Edits to an antibody Fv against a Pseudonocardiaceae plasmid activator

The target is the plasmid replication, integration and excision activator from Pseudonocardiaceae, possibly a single domain of it: MAIPAGHRFPITFDELFPQGFFVISVERGKDWVDGKSRDAVDKVSGRPVWVVQGTDPSAKGKNTGQVVKIAAEVQPVPPEVLAGTPFRPAVFTGLKVTPYVKDNWVTYTVWADEMVSPQQASRRGGSSPKSDGGSGQVAA

The starting Fv, numbered sequentially along each chain, is: VH: EVQLQQSGAELVKPGASVKLSCKASGYTFTSHYIYWVKQRPGQGPEWIGEIYPGNGNTKFNEKFKSKATLTVDKSSSTAYIQLSSLTSEDSAVYYCSSWIWDDSDWGPAQYWGQGTTLTVSS VL: DVVMTQTPKFLLVSAGDRVTITCKASQSGYSFYAWYQQKPGQSPKLLIYYKSNRHTGVPDRFTGSGYGTDFTFTISAVQAEDLAVYFCQQSNYSSLTFGGGTKLEIK

Folding the sequences together gives this model.
Amino acid sequence: MAIPAGHRFPITFDELFPQGFFVISVERGKDWVDGKSRDAVDKVSGRPVWVVQGTDPSAKGKNTGQVVKIAAEVQPVPPEVLAGTPFRPAVFTGLKVTPYVKDNWVTYTVWADEMVSPQQASRRGGSSPKSDGGSGQVAA
Amino acid sequence: EVQLQQSGAELVKPGASVKLSCKASGYTFTSHYIYWVKQRPGQGPEWIGEIYPGNGNTKFNEKFKSKATLTVDKSSSTAYIQLSSLTSEDSAVYYCSSWIWDDSDWGPAQYWGQGTTLTVSS
Amino acid sequence: DVVMTQTPKFLLVSAGDRVTITCKASQSGYSFYAWYQQKPGQSPKLLIYYKSNRHTGVPDRFTGSGYGTDFTFTISAVQAEDLAVYFCQQSNYSSLTFGGGTKLEIK
């Protein structure tokens, strides 16, 4: 059985973003069709595409900027900003990646079902699954 | 290119008010916070607060809530800080700064104005 | 508010020396950390953000690390142009605070 092109492979938040993710903005996704910009729609679900722009502290070099796409009827609301920064720590659920080639490099499109605060992600028992030893660390 | 151009030095008397400006260029003004920082000679900086020009929302260091007022003028891409009831303790350099991003893979970059020196003297 | 206790306050070193500056946060919790350089008569310049990421154009000799409430900034081989005051910064949901600074002078 062959994996089809464009398949979305599940991955956990902790595997993809082991040092967390900071959201900067959420915007309506756009496509270019016939030289015109239009609102993007997720071909798998048929729902609007939202582009979450942010920073991945685990990334090295010039790849610290990151995009996560969410297919949702309503614009996802980003978590609260840290004082004096534009950064909003976030956790994504239902993460999936689609590999593709860009400029001779393997690159990934990142999809998520939801964006929540680190607080919401850990509300069960007041800590994350990695609890006790990690509480009180630096941001994400 | 991104620039934050601040207004010139001010010499004012105690008890007065002053309004300092920070003119932004080279990016979309309404989409990026403007931050204000106070620095007295020989001391580390102090965060005063921030404003989001798109909707006028502010956040303040509690120490400065009654001292500082932050506003913007979207049409001129200019942010303002007004300082009231001035005393010698308000003599400092005042900076504006912002975090600006583009569509590249590099993430956001931080920019600072050149600073405005305020002297409060009898 | 979180207090950032920065040490040392002053360093006099020779060119080529390794410099280490530390900051200790008074509270644990979800925070963003950064390191700044300020040369005489200039605006602060961001060197390191989110603990260890170098800001655009910052040389490799500047590094940051940290764990818990203890944060370290290192210059691997000091150059004459590194004469400045260095300070740390933290941001949480309520406030942004700076360390007291470290004045670096070169013999």
């Amino acid at each position: 059985m062959a994996i089809p092109a464009g398949h979305r492979f599940p991955i956990t938040f902790d595997e993809l973003f082991p040092q967390g993710f900071f959201v900067i903005s959420v915007e309506r996704g756009k496509d270019w069709v016939d030289g015109k910009s239009r609102d993007a729609v997720d071909k798998v679900s048929g729902r609007p595409v939202w582009v979450v722009q942010g920073t991945d502290p685990s990334a090295k070099g010039k790849n610290t900027g990151q995009v996560v796409k969410i297919a949702a009827e309503v614009q996802p609301v980003p978590p609260e900003v840290l004082a004096g920064t534009p950064f909003r720590p976030a956790v994504f659920t239902g993460l999936k990646v689609t590999p593709y080639v860009k400029d001779n490099w393997v690159t990934y499109t990142v999809w998520a079902d939801e964006m929540v605060s680190p607080q919401q992600a850990s509300r069960r028992g007041g800590s994350s699954p990695k609890s006790d030893g990690g509480s009180g660390q630096v941001a994400a | 290119e991104v620039q934050l151009q601040q207004s010139g030095a001010e010499l004012v008397k105690p008890g007065a008010s002053v309004k300092l400006s920070c003119k932004a260029s080279g990016y979309t003004f309404t989409s990026h916070y403007i931050y204000w920082v106070k620095q007295r000679p020989g001391q580390g900086p102090e965060w005063i607060g921030e404003i989001y020009p798109g909707n006028g929302n502010t956040k303040f260091n509690e120490k400065f809530k009654s001292k500082a007022t932050l506003t913007v003028d979207k049409s001129s891409s200019t942010a303002y800080i007004q300082l009231s009831s001035l005393t010698s303790e308000d003599s400092a350099v005042y900076y504006c700064s912002s975090w600006i991003w583009d569509d590249s893979d590099w993430g956001p970059a931080q920019y600072w104005g050149q600073g405005t020196t305020l002297t409060v003297s009898s | 508010d979180v207090v950032m206790t920065q040490t040392p306050k002053f360093l006099l070193v020779s060119a080529g020396d390794r410099v280490t500056i530390t900051c200790k946060a008074s509270q644990s919790g979800y925070s963003f950390y950064a390191w700044y350089q300020q040369k005489p008569g200039q605006s602060p310049k961001l060197l390191i953000y989110y603990k260890s990421n170098r800001h655009t154009g910052v040389p490799d000799r500047f590094t940051g690390s940290g764990y818990g409430t203890d944060f370290t900034f290192t210059i691997s081989a000091v150059q004459a142009e590194d004469l400045a005051v260095y300070f740390c910064q933290q941001s949480n949901y309520s406030s942004l605070t700076f360390g007291g600074g470290t004045k670096l002078e070169i013999k």

All structures and effects on binding are computed rather than measured, and may be mistaken.

The first candidate is light Y30W/Y33G, in CDR-L1. Y30 rests against target F22, L82, P89 and P118, while Y33 has no lasting contact. Predicted binding is essentially unchanged, and the starting design is kept. W30 retains L82, P89 and P118 but leaves F22, and G33 stays clear of the target. Exchanging one aromatic ring for another appears tolerable on this nonpolar patch.

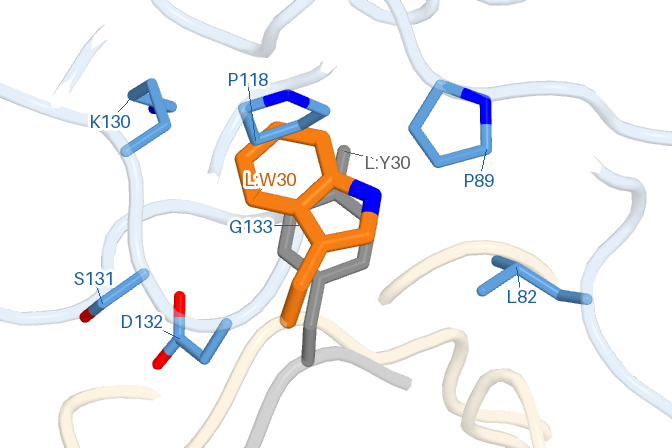
Light Y30W near target L82, P89 and P118, with the old side chain in gray, the new one in orange and target residues in blue. Throughout, dashed lines are the polar contacts of just the one model drawn; the text counts only contacts that most of the models share.

The next candidate combines heavy E50R with light Y30L. Heavy E50, in CDR-H2, hydrogen bonds to the backbone of target G84, and light Y30 covers the patch just described. The pair is predicted to diminish binding greatly and is discarded. The complex cannot be modelled reliably, so its new contacts are unknown. Arginine reverses the charge and cannot accept a hydrogen bond as glutamate does, which makes it a plausible cause.

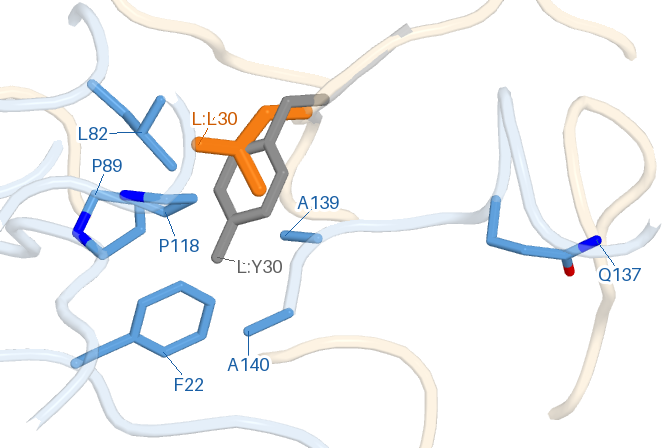
Light Y30L, laid onto the earlier design's pose, near target F22, L82, P89 and P118.

Heavy S104L and light Y50L follow. S104, in CDR-H3, has no stable contact, whereas Y50, in CDR-L2, hydrogen bonds to the backbone of target Q19 and lies against F22 and P57. Predicted binding is stronger, and this becomes the best design so far. Heavy L104 meets target Q53, and light L50 gives up the hydrogen bond but adds T55 and F87. Light Y49 also reaches F87, and light G29 forms a backbone hydrogen bond with target G134, although light Y30 leaves L82. Broader nonpolar packing probably outweighs the losses, but either leucine could be responsible.

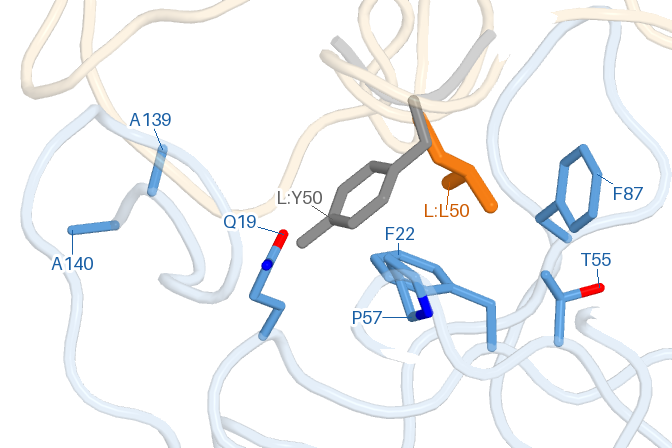
Light Y50L near target Q19, F22, T55, P57 and F87.

In light Y33N/Y49S, the edited residues are Y33, which now grazes target G133, and the framework residue Y49, which sits against F87. The edits are predicted to be harmless but bring no gain, and are not kept. Neither new residue holds a contact, light L50 loses F87, and the bond from light G29 to target G134 disappears. These contacts seem dispensable.

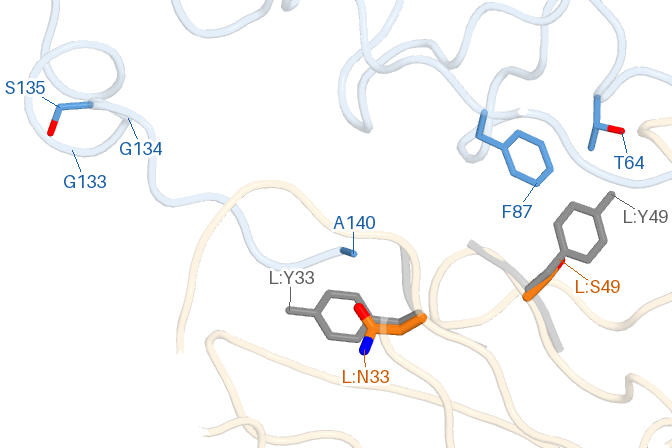
Light Y33N/Y49S near target T64, F87 and G133.

Heavy K59T is tried with light S91R. K59, in CDR-H2, forms a salt bridge with target E80, and S91, in CDR-L3, hydrogen bonds to the backbone of target A83. This candidate is predicted to bind far more weakly and is rejected. No dependable binding geometry emerges. Threonine cannot form the salt bridge, and arginine may be too large for the space beside the target's L82–T85 loop.

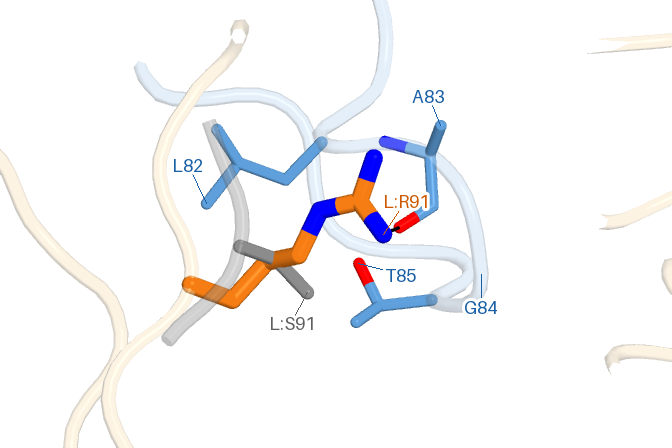
Light S91R near target L82, A83, G84 and T85.

Light Y30A/N53T alters CDR-L1 and CDR-L2. Y30 at this stage touches target P89, P118, G136 and Q137 and hydrogen bonds to the G136 backbone, while N53 hydrogen bonds to the backbone of target P57. The pair is predicted to boost binding and is carried forward. A30 makes no persistent contact, T53 only brushes P57 and T64, and the bond between light G29 and target G134 is gone. The contacts do not explain the gain. G134 to Q137 lie in the target's glycine-rich, probably flexible tail, so holding them may be worth little.

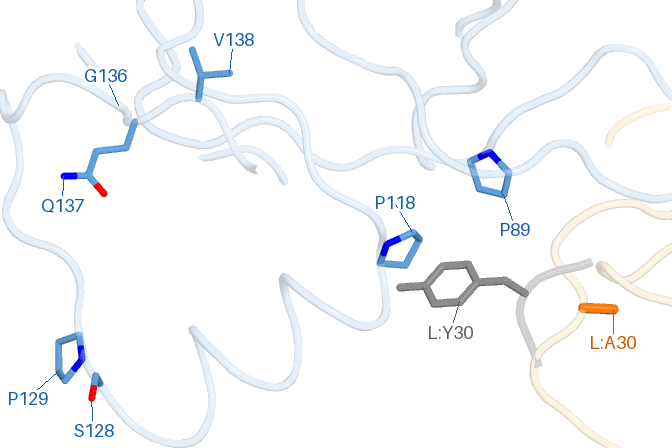
Light Y30A near target P89, P118, G136 and Q137.

Next come heavy Y35N and light S91D. Y35, in CDR-H1, lies against target G84 and T85 and hydrogen bonds to the T85 backbone, close to where S91 bonds to A83. Predicted binding is weaker, so neither edit is retained. N35 touches and hydrogen bonds to G84 but misses T85, and D91 contacts L82, A83 and T85 without the serine's hydrogen bond. Heavy W99 gains target T85 and light Y93 gains V81. These additions apparently cannot offset the missing ring, or a carboxylate pressed against an uncharged loop.

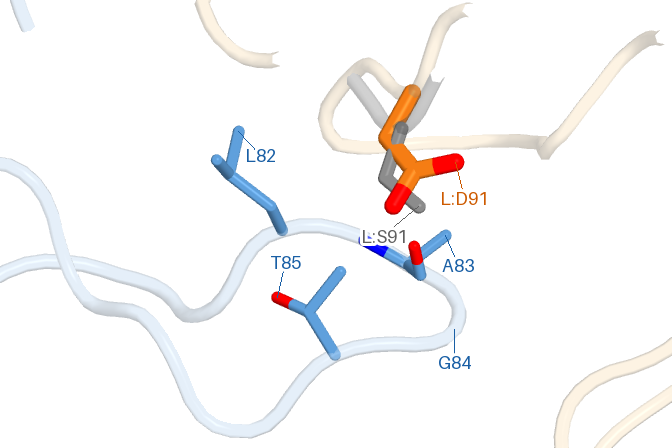
Light S91D near target L82, A83, G84 and T85.

Light H55Y/S95P changes H55, a CDR-L2 residue with no regular target contact, and S95, a CDR-L3 residue that skims target A83. The combination is predicted to be very harmful and is set aside. The Fv can no longer be placed on the target with confidence. The sparse original contacts offer no explanation, but proline restricts the backbone and might distort CDR-L3, whose neighboring residues hold A83.

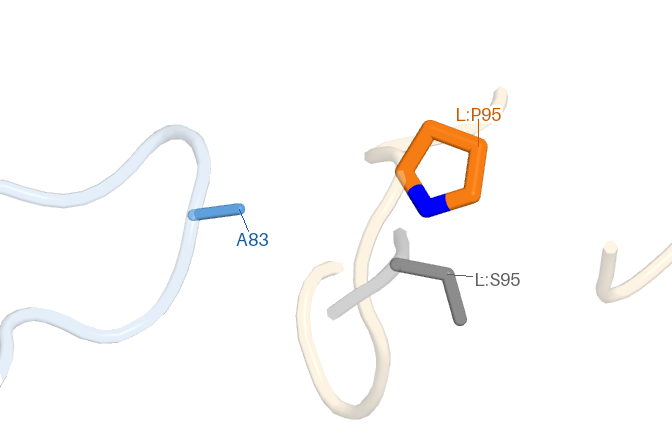
Light S95P near target A83.

Heavy E50V with light S91H replaces the residues that hydrogen bond to the backbones of target G84 and A83, respectively. Predicted binding is much weaker, and the best design so far stands. Again the modelled arrangement is too uncertain to show contacts. Valine has no polar side-chain group to offer G84, and histidine may crowd the loop. Every replacement at either position accompanies a predicted loss, though none is tested alone.

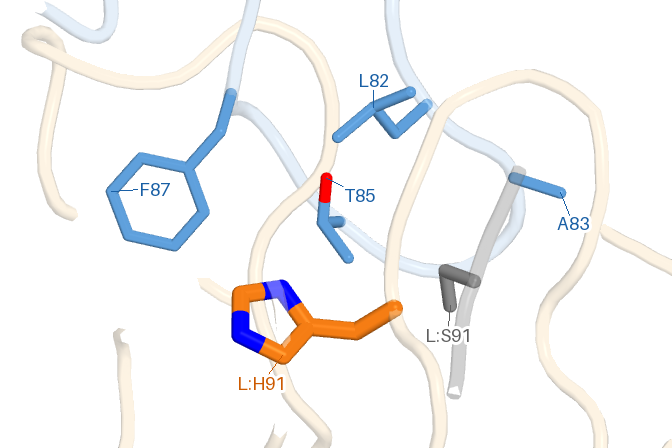
Light S91H, laid onto the earlier design's pose, near target L82, A83, T85 and F87.

Another candidate joins heavy W101L to light N92S. W101, in CDR-H3, leans on target I24, and N92, in CDR-L3, makes a main-chain hydrogen bond with target A83. The edits are predicted to diminish binding and are dropped. S92 preserves that bond, which needs no particular side chain, but L101 contacts P86 instead of I24. Heavy P108 also leaves I24 and heavy Y35 loses its bond to T85, while light Y93 and L96 pick up target V81 and A83. Uncovering the hydrophobic I24 is the likelier cost.

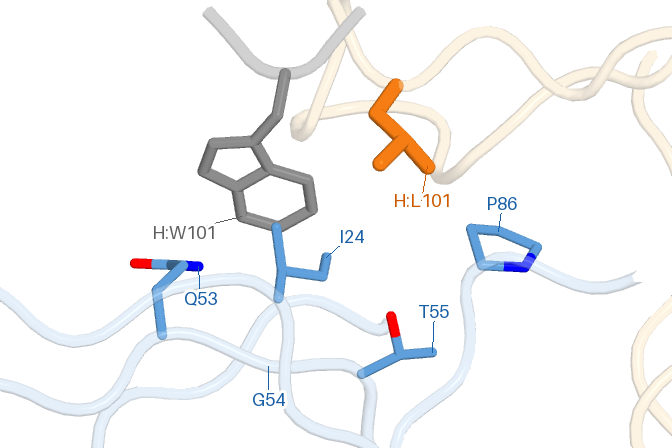
Heavy W101L near target I24, Q53, T55 and P86.

Light Y93D/S95F lies wholly in CDR-L3, where Y93 spreads over target E80, L82 and P89 and S95 just reaches A83. The candidate is predicted to bind more weakly and goes no further. D93 has only marginal contact with target residues E80 to A83, and F95 touches A83 no more than serine does. Light L96 gains A83, but heavy P108 loses I24. Aspartate probably suits this site poorly, since it removes a ring and brings negative charge near E80.

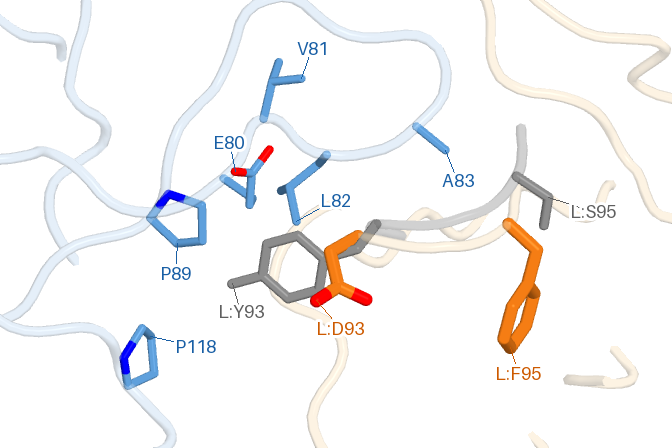
Light Y93D/S95F near target E80, L82, A83 and P89.

Heavy L104K/G107V edits CDR-H3. L104 rests on target Q53 and makes a backbone hydrogen bond to it, while G107 lightly touches target T64 and G65. The pair is predicted to be helpful and becomes the best design so far. K104 has no sustained contact and V107 only grazes N63, T64 and G65, but heavy W106, between them, now lies across target I24, S25 and E27. The benefit may be indirect, with the edits reshaping the loop so that this tryptophan settles on the target's strand.

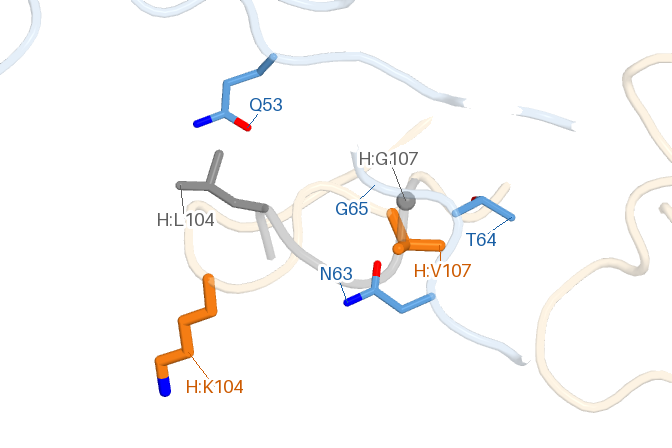
Heavy L104K/G107V near target Q53, N63, T64 and G65.

Heavy W99D is paired with light Y93H. W99, in CDR-H3, sits on target P86 and F87, and Y93 covers E80, L82 and P89. A large drop in binding is predicted, and the edits are not adopted. H93 keeps the tyrosine's contacts and adds hydrogen bonds to the backbones of E80 and V81, and heavy Y33 gains V81. D99, however, retains only P86. This suggests that most of the damage comes from putting a small charged group where a tryptophan covered F87.

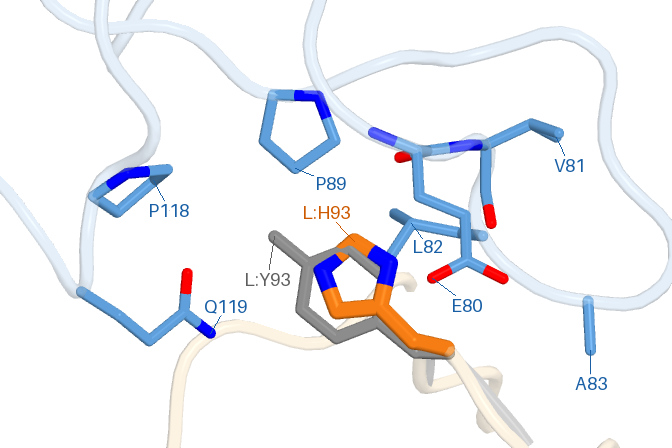
Light Y93H near target E80, V81, L82 and P89.

In heavy D105L with light L50E, the CDR-H3 residue D105 has only slight contact with target N63 and G65, whereas L50 nestles among F22, T55, P57 and F87. Predicted binding is weaker, leaving the best design so far unchanged. L105 stays as peripheral as the aspartate, and E50 keeps F22 and P57 and hydrogen bonds to T55 but loses F87. Heavy P108 gains T55, while the salt bridge from heavy K59 to target E80 and the contact of heavy W106 with E27 vanish. One hydrogen bond probably cannot repay burying a charge on a largely nonpolar surface.

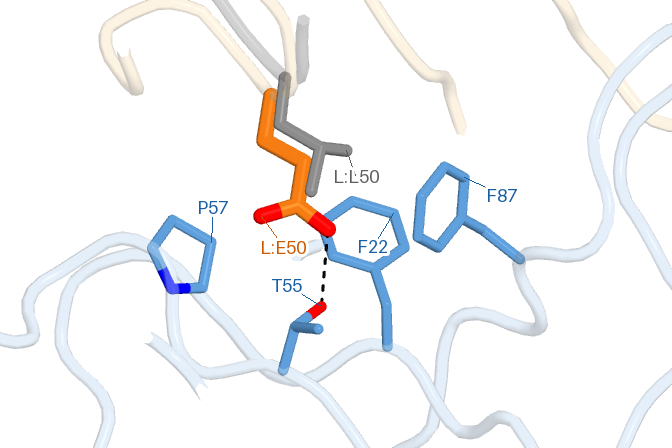
Light L50E near target F22, T55, P57 and F87.

Heavy Y35E with light L50V replaces the tyrosine that holds target G84 and T85 and the leucine that spans F22, T55, P57 and F87. These edits are predicted to be harmful and are left out. E35 touches only G84 and lacks the T85 hydrogen bond, and V50 no longer reaches T55 or F87. Both side chains seem too short for their sites, and nonpolar character alone may not suffice at light position 50.

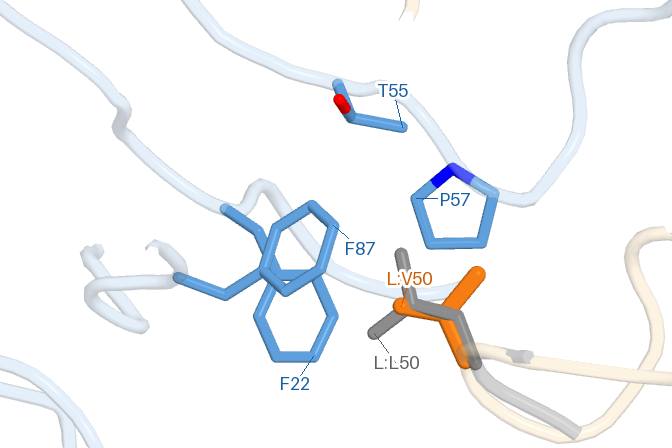
Light L50V near target F22, T55, P57 and F87.

The best design overall carries heavy S104K/G107V and light Y30A/Y50L/N53T. It is predicted to bind far more tightly than the starting design, with a confidently modelled interface. Its sequence is: VH: EVQLQQSGAELVKPGASVKLSCKASGYTFTSHYIYWVKQRPGQGPEWIGEIYPGNGNTKFNEKFKSKATLTVDKSSSTAYIQLSSLTSEDSAVYYCSSWIWDDKDWVPAQYWGQGTTLTVSS VL: DVVMTQTPKFLLVSAGDRVTITCKASQSGASFYAWYQQKPGQSPKLLIYLKSTRHTGVPDRFTGSGYGTDFTFTISAVQAEDLAVYFCQQSNYSSLTFGGGTKLEIK

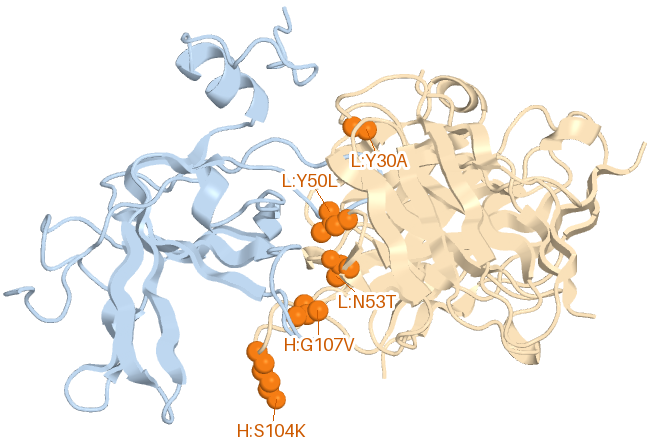
The final complex, with the target in pale blue, the binder in pale orange and side chains that differ from the start as orange spheres.

The predictions favor a binder that grips the target's E80–P89 loop and covers the nonpolar surface around F22 and I24, although paired edits leave each residue's share uncertain. The loop's backbone is best met by tyrosine at heavy 35, glutamate at heavy 50, a small serine at light 91 and the main chain of light 92, with heavy K59 opposite target E80. Large rings are favored at heavy 99 over P86 and F87, at heavy 101 and 106 over I24, and at light 93 over L82 and P89. Leucine suits light 50, whereas light 30 needs no ring and contacts with the target's tail appear expendable. The predictions disfavor bulky or charged residues at light 91, proline at light 95, replacing heavy E50, and acidic residues at heavy 35, heavy 99, light 50 or light 93.